Substitutions in a minibinder against NusB

The target is transcription antitermination protein NusB from Entomoplasmataceae.

Target sequence: MSEFKINLTDRRRILVQLFYRYALTNSDISVIKQDLLDETQEKLDIPTFEIANKVADQIFEIIDVIVPVLSIKWQWERIPAYVQSALIIGTYEIKNTDTPKPVTINEILKLIKFAMPDYEYKYVNAVLDKMEKPNG

Starting binder sequence: NERRERLKEAYRSFSRPLIRIMRRAFRGADGSEESRRLFNAIIAFQEAAKQLYEELLEEIDEEE

This is the structural model for those sequences.
């Protein structure tokens, strides 16, 4: 188990896909916790499992950080579920890891470009760029 | 209310299997153009279905 290691690119994809289900279905966060225990899902290494739990535990705090930086034209509920998940994971990574913010933004944009090639990427970049690392 | 909960239940029973299929299909994906197109199609469908679901919820709420 400990020898199984998910690289950072795959970890981001897995986390975004996991929380996409939450965003898409307005699920109780307990559904995400149950998904983490379900061995029929994509197998997780220990660090990815721990991050998923931490994101789940603070999901509303993360959203509360995102919502104020949205422009007045955009409401959280109108943002596509996949982008909501990507913003949640990107915000968590910027605020809680030592990954440089430009790297996180670029990798999150790659996921969105892959999943939704027609989406306006400048908006996502603008939102994540406003997030501050803890040693700000 | 009961109508709201029935709609929510129907939507979740429909969308959850698609999410599971999407996750399984993409675990083995080799980055091919066809796999990408399939993934994009599933995302586009789920986003449209979510939008319709939310519109139907609003209609129920407005009738109340």
């Amino acid at each position: 188990m400990s020898e199984f290691k998910i690289n950072l690119t795959d970890r981001r994809r897995i986390l975004v896909q996991l929380f996409y289900r939450y965003a898409l279905t307005n699920s109780d966060i307990s559904v995400i916790k149950q998904d983490l225990l379900d061995e029929t899902q994509e197998k997780l290494d220990i660090p990815t499992f721990e991050i998923a739990n931490k994101v789940a535990d603070q999901i509303f705090e993360i959203i509360d950080v995102i919502v104020p930086v949205l422009s007045i034209k955009w409401q959280w509920e109108r943002i596509p579920a996949y982008v909501q998940s990507a913003l949640i994971i990107g915000t968590y990574e910027i605020k809680n890891t030592d990954t440089p913010k430009p790297v996180t933004i670029n990798e999150i944009l790659k996921l969105i470009k892959f999943a939704m090639p027609d989406y306006e990427y400048k908006y996502v970049n603008a939102v994540l760029d406003k997030m501050e690392k803890p040693n700000g | 209310n009961e109508r709201r909960e029935r709609l929510k239940e129907a939507y979740r029973s429909f969308s959850r299997p698609l999410i599971r299929i999407m996750r399984r299909a993409f675990r083995g994906a080799d980055g091919s153009e066809e796999s990408r197109r399939l993934f994009n199609a599933i995302i586009a469908f789920q986003e449209a279905a979510k939008q319709l679901y939310e519109e139907l919820l609003e209609e129920i709420d407005e009738e109340e």

All structures and binding effects described here come from computer modelling, not measurement.

1. The binder substitutions Ile19→Leu, Phe39→Leu and Ile43→Leu are predicted to be damaging. In the starting design, Ile19 lies against target Arg21 and Leu24, Phe39 against target Phe114 and Ala115, and Ile43 against target Tyr20, Tyr82 and Met116. The mutant cannot be placed reliably on NusB. Since leucine is also hydrophobic, shape probably matters at one or more of these sites. The starting design remains the template for further changes.

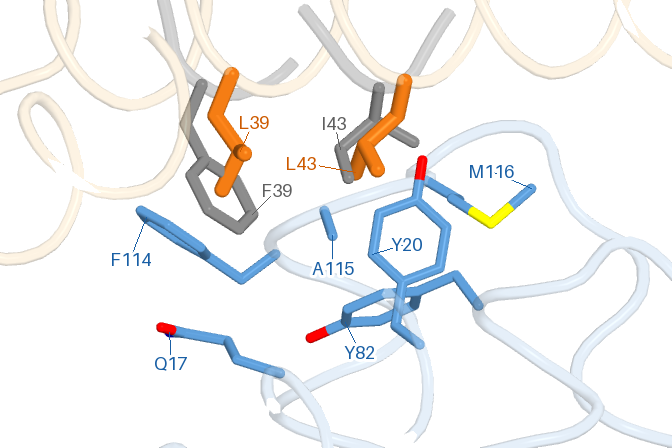
Ile43→Leu and Phe39→Leu, with old side chains in gray, new ones in orange and target residues, including Tyr20, Tyr82 and Phe114, in blue. Each close-up shows one of several predicted models, with close polar atoms joined by dashes; the description keeps to bonds found in a majority of the models.

2. Combining Ser15→His, Phe26→Leu, Asn40→Met and Lys50→Asn gives a predicted loss. The template's Phe26 touches target Phe114, its Asn40 hydrogen-bonds to the backbone of target Phe114 and Ala115, and its Lys50 rests on target Leu24 and Ala81. A methionine side chain cannot replace those hydrogen bonds, which may contribute, but the mutant's binding mode is uncertain.

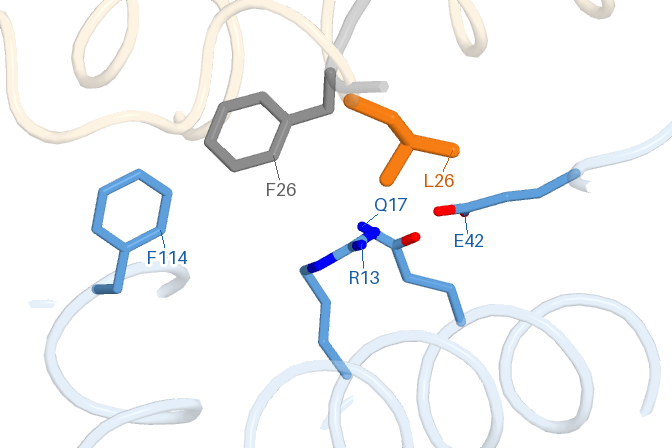
Phe26→Leu, overlaid on the template's pose, near target Arg13 and Phe114.

3. With Ser15→Val and Gln46→Asn, the mutant ranks better. Binder Ser15 only grazes target Thr25, whereas valine packs against target Leu24. The shorter amide at binder position 46 keeps its Leu24 contact and adds a hydrogen bond to target Tyr20. Either gain could outweigh the contacts lost between binder Tyr11 and target Thr25, and between binder Glu47 and the target's Tyr82 backbone. This becomes the template.

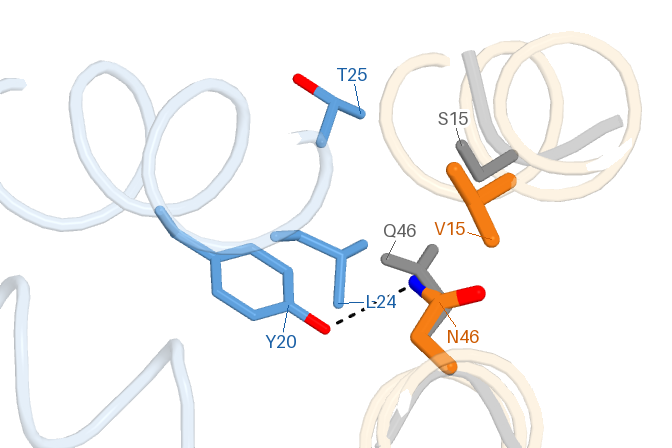
Gln46→Asn and Ser15→Val with target Tyr20, Leu24 and Thr25.

4. The set Tyr11→His, Val15→Leu, Arg27→Pro and Phe39→Gln is strongly disfavored by the calculation. No dependable complex emerges. In the template, Tyr11 and Val15 both touch target Leu24, and Arg27 meets target Glu42. Proline may distort the binder's first helix, while polar glutamine seems a poor replacement for the ring covering target Phe114 and Ala115.

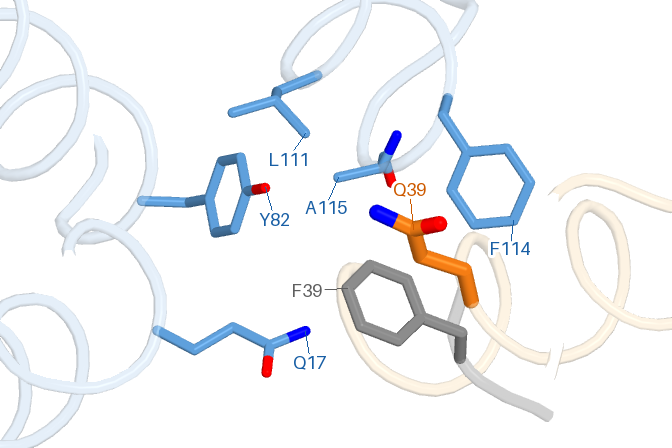
Phe39→Gln, overlaid on the template's pose, near target Gln17, Phe114 and Ala115.

5. A mutant carrying Ile19→Asp, Glu47→Trp and Lys50→Tyr is expected to be a much weaker binder. Its position on NusB is unresolved. Aspartate would put a charge where isoleucine packs against target Arg21 and Leu24, and the new rings might crowd target Pro80 and Ala81, where the template's Glu47 makes a backbone hydrogen bond to Ala81.

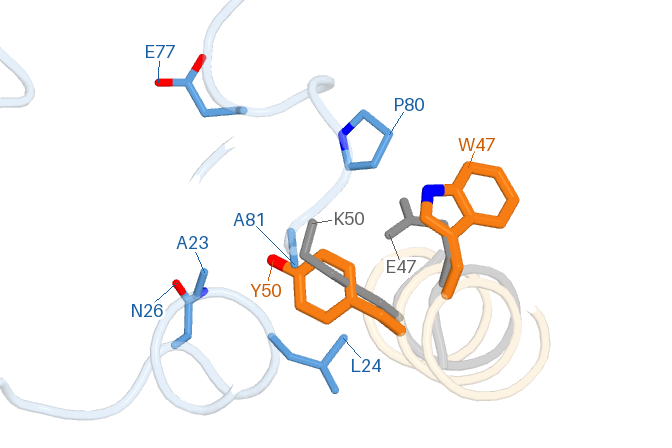
Lys50→Tyr and Glu47→Trp, overlaid on the template's pose, near target Leu24, Pro80 and Ala81.

6. Together, Arg23→Lys, Arg24→Gly, Phe26→Ala and Arg27→Phe rank worse. Binder Arg23 hydrogen-bonds to target Gln41 and the Gln17 backbone; lysine bonds to the target's Thr40 backbone instead. Alanine gives up most of the packing that binder Phe26 makes with target Arg13 and Phe114, and the new Phe27 only brushes the target. Binder position 24 makes no lasting contact either way, though glycine could destabilize the helix.

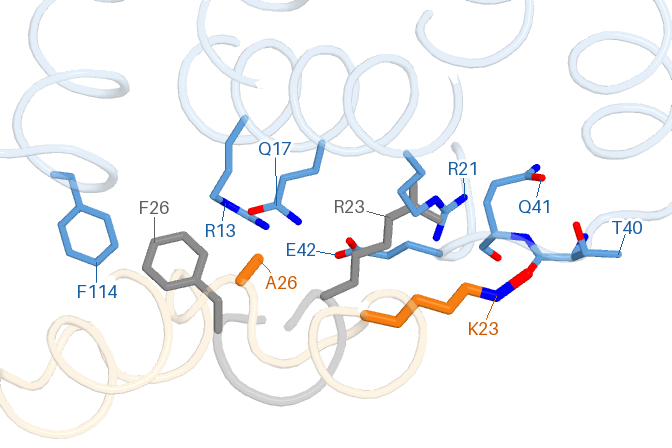
Arg23→Lys and Phe26→Ala with target Arg13, Gln17, Thr40, Gln41 and Phe114.

7. Tyr11→Phe, Arg23→Pro, Phe39→Lys and Glu47→Arg produce a large predicted loss. With no trustworthy model of the complex, several causes are plausible. Phenylalanine lacks the hydroxyl for bonding to the target's Leu24 backbone, proline removes the arginine's hydrogen bonds and strains a helix, and lysine brings charge to the nonpolar patch at target Phe114.

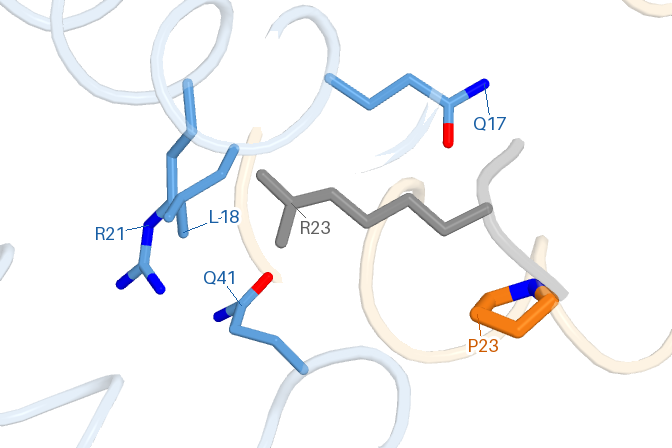
Arg23→Pro, overlaid on the template's pose, near target Gln17, Arg21 and Gln41.

8. Introducing Arg23→Leu, Phe26→Leu and Ile43→His is predicted to be severely damaging. The mutant has no clear docking position. Leucine cannot reproduce the arginine's hydrogen bonds to target Gln17 and Gln41, and histidine may be too polar, or the wrong shape, for the site formed by target Tyr20, Tyr82 and Met116.

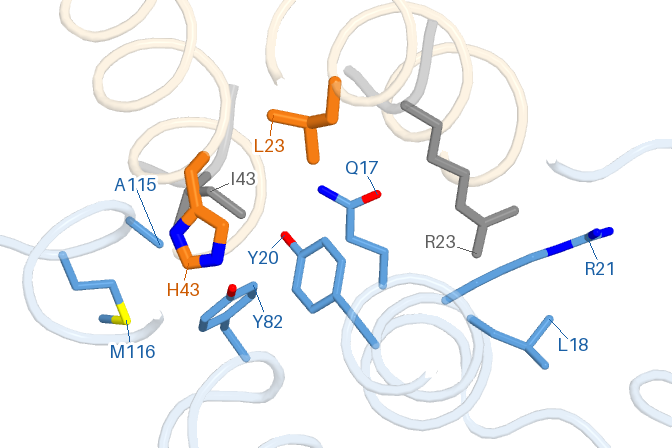
Arg23→Leu and Ile43→His, overlaid on the template's pose, near target Gln17, Tyr20, Tyr82 and Met116.

9. The pair Arg36→Tyr and Glu47→Arg ranks far worse. In the template, Arg36 leans on target Phe114, while Glu47 touches target Pro80 and bonds to the Ala81 backbone. Ala81 begins a target helix, where exposed backbone NH groups generally suit an acid better than an arginine. That is only a possible cause, since the new contacts are uncertain and the tyrosine may also matter.

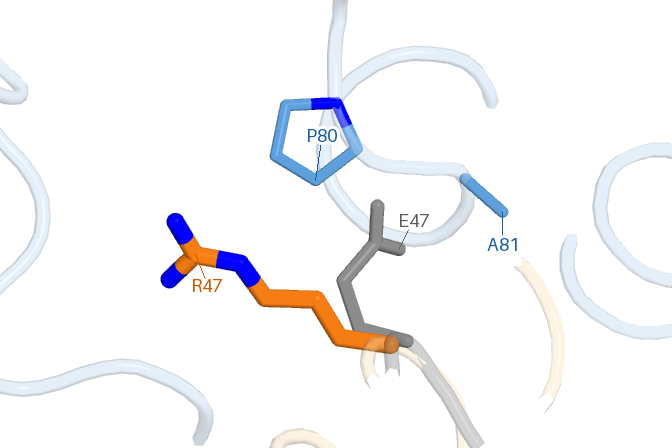
Glu47→Arg, overlaid on the template's pose, near target Pro80 and Ala81.

10. Arg27→Lys, Phe39→Glu and Asn46→Lys are heavily disfavored as a group. The calculation finds no convincing bound arrangement. Glutamate would place a charge against target Phe114 and Ala115, and the long lysine may not fit where asparagine bonds to target Tyr20. Both look more disruptive than the conservative exchange beside target Glu42.

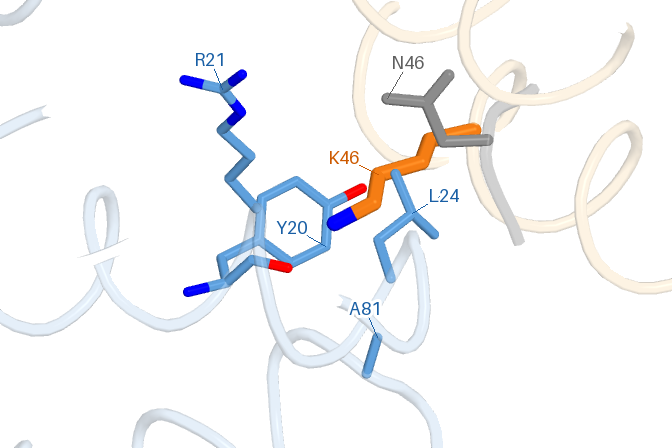
Asn46→Lys, overlaid on the template's pose, near target Tyr20, Arg21 and Leu24.

11. With Tyr11→Phe and Lys50→Ser, the design is expected to be a far weaker binder. Both original residues contact target Leu24. Removing the tyrosine hydroxyl would break its hydrogen bond to that residue's backbone, and serine is probably too short to reach target Leu24 and Ala81. The mutant cannot be positioned with confidence, and the two effects cannot be separated.

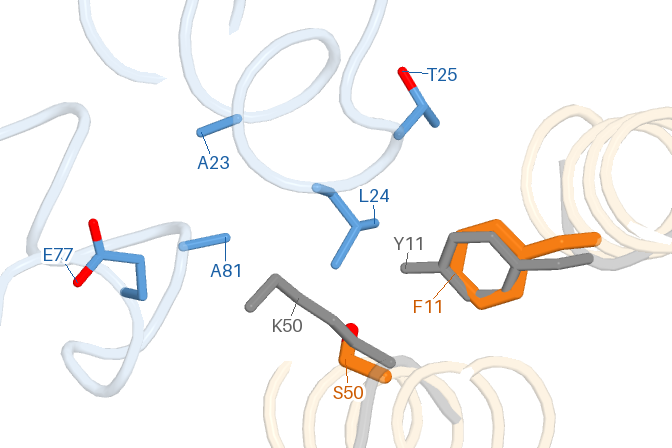
Lys50→Ser and Tyr11→Phe, overlaid on the template's pose, near target Leu24, Thr25 and Ala81.

12. Arg12→Lys, Ile43→Val and Lys50→Arg are predicted to be tolerated, ranking about level with the template. Binder Lys12 loses the arginine's hydrogen bonds to the backbone of target Thr25 and Asn26, Val43 retains only target Met116, and binder Arg23 loses its bond to target Gln41. Arg50 keeps the lysine's packing and adds a bond to the target's Ile79 backbone, perhaps compensating. The substitutions are not carried forward.

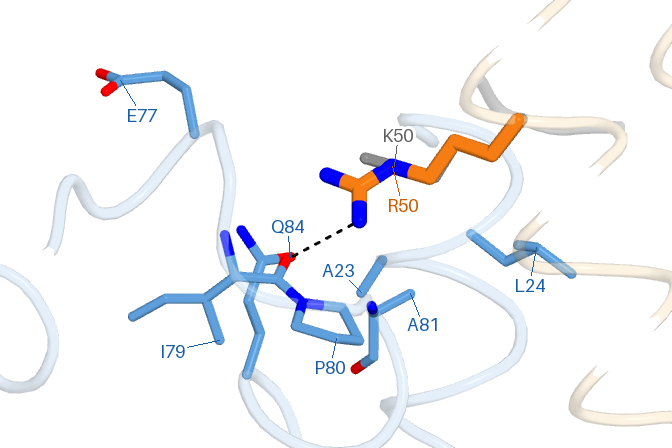
Lys50→Arg with target Leu24, Ile79 and Ala81.

13. Arg16→Asp, Asn40→Arg and Glu47→Asp bring a predicted gain. Binder Arg16 sits near the like charge of target Arg21, and aspartate turns that likely repulsion into a salt bridge. Arg40 keeps the hydrogen bond to the target's Phe114 backbone and trades the one to Ala115 for packing against Ala115 and Pro117. Asp47 hardly reaches the target, so the glutamate's contacts appear dispensable here. Binder Lys50 also gains a bond to the target's Ala23 backbone. Charge matching is an attractive explanation, though it is not tested alone. All three substitutions enter the template.

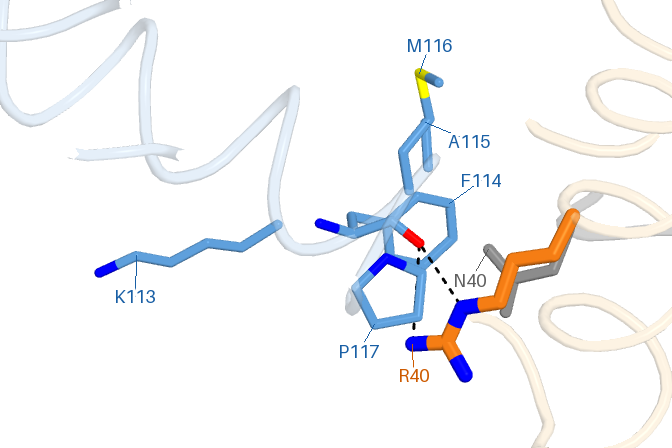
Asn40→Arg with target Phe114, Ala115 and Pro117.

14. The combination Ser13→Arg, Ile19→Met, Arg36→Leu and Phe39→Tyr is favored by the calculation. Binder Tyr39 keeps a ring against target Phe114 and Ala115 and adds a hydrogen bond to target Gln17. At binder position 19, methionine touches target Tyr20 and Arg21 instead of Arg21 and Leu24. Leu36 maintains the contact with target Phe114 without a charge, and binder position 13 stays out of steady contact. The added bond and altered packing may both help. This mutant becomes the template.

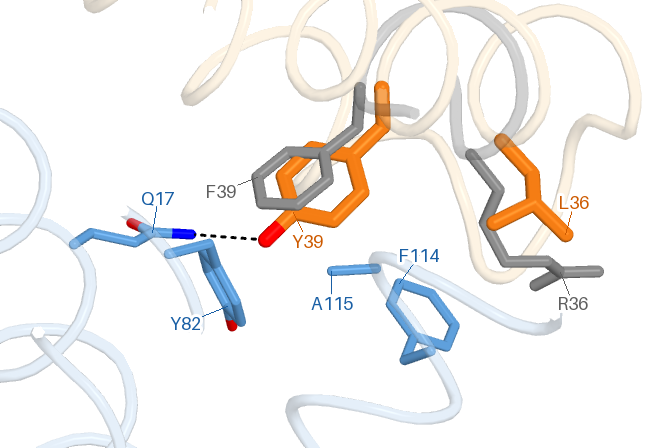
Phe39→Tyr and Arg36→Leu with target Gln17, Phe114 and Ala115.

15. Asp30→Phe, Asn46→Ile and Lys50→Ser lead to a large predicted loss. Binder Phe30 gains a contact with target Phe114, but Ile46 loses the hydrogen bond and packing with target Tyr20, and Ser50 no longer holds target Ala23 or Leu24. Elsewhere, binder Tyr11 loses its bond to the target backbone and Ile43 leaves target Tyr20. The extra hydrophobic contact apparently cannot offset this wider loosening.

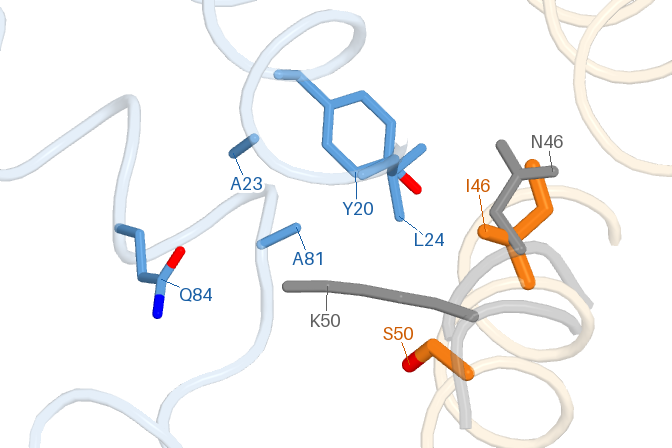
Asn46→Ile and Lys50→Ser with target Tyr20, Ala23 and Leu24.

16. A mutant with Val15→Trp and Arg40→Phe ranks much worse and is not kept. Its bound geometry is unreliable. Tryptophan may be too bulky where valine meets target Thr25, and a phenylalanine side chain cannot supply the arginine's hydrogen bond to the target's Phe114 backbone.

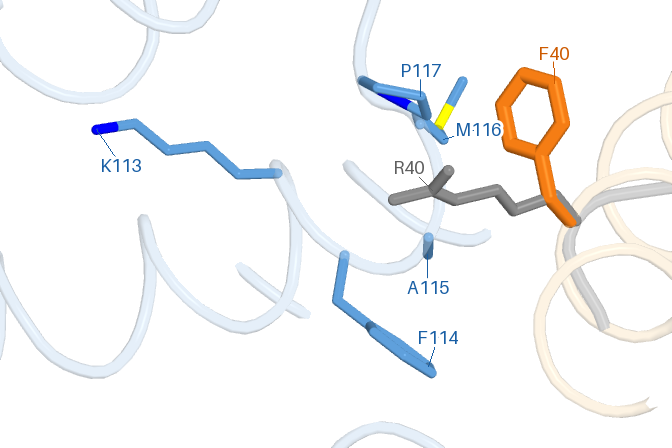
Arg40→Phe, overlaid on the template's pose, near target Phe114, Ala115 and Pro117.

The best design overall is mutant 14, which ranks far better than the start and has a confidently predicted interface. It carries Ser13→Arg, Ser15→Val, Arg16→Asp, Ile19→Met, Arg36→Leu, Phe39→Tyr, Asn40→Arg, Gln46→Asn and Glu47→Asp.

Final binder sequence: NERRERLKEAYRRFVDPLMRIMRRAFRGADGSEESLRLYRAIIAFNDAAKQLYEELLEEIDEEE

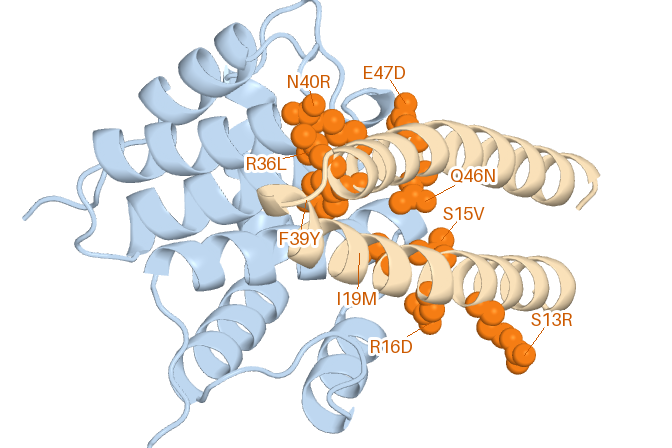
The final complex, with the target in pale blue, the binder in pale orange and side chains that differ from the start as orange spheres.

The predictions favor two binder helices that cover the target's hydrophobic patches around Tyr20/Leu24 and Phe114/Met116, supported by hydrogen bonds. Because substitutions come in groups, the preferences at individual positions are inferred.

At the first patch, the favored binder has Tyr11 and a long basic residue at 50 bonding to the target backbone, a compact valine at 15, methionines at 19 and 22, and Asn46 bonding to target Tyr20. Nearby, an acid at 16 pairs with target Arg21, and binder Arg23 bonds to target Gln41. At the second patch, the binder has aromatic rings at 26 and 39, with Tyr39 also reaching target Gln17, along with leucine at 36, a hydrogen-bond donor at 40 and a β-branched hydrophobic residue at 43.

The calculation disfavors mutants that put proline in the first helix, remove the ring at 26 or 39 or the hydroxyl at 11, shorten position 50, or place bulky residues at 15 or 47. It also disfavors those that replace the hydrogen-bonding side chains at 23, 40 or 46 with purely hydrophobic ones.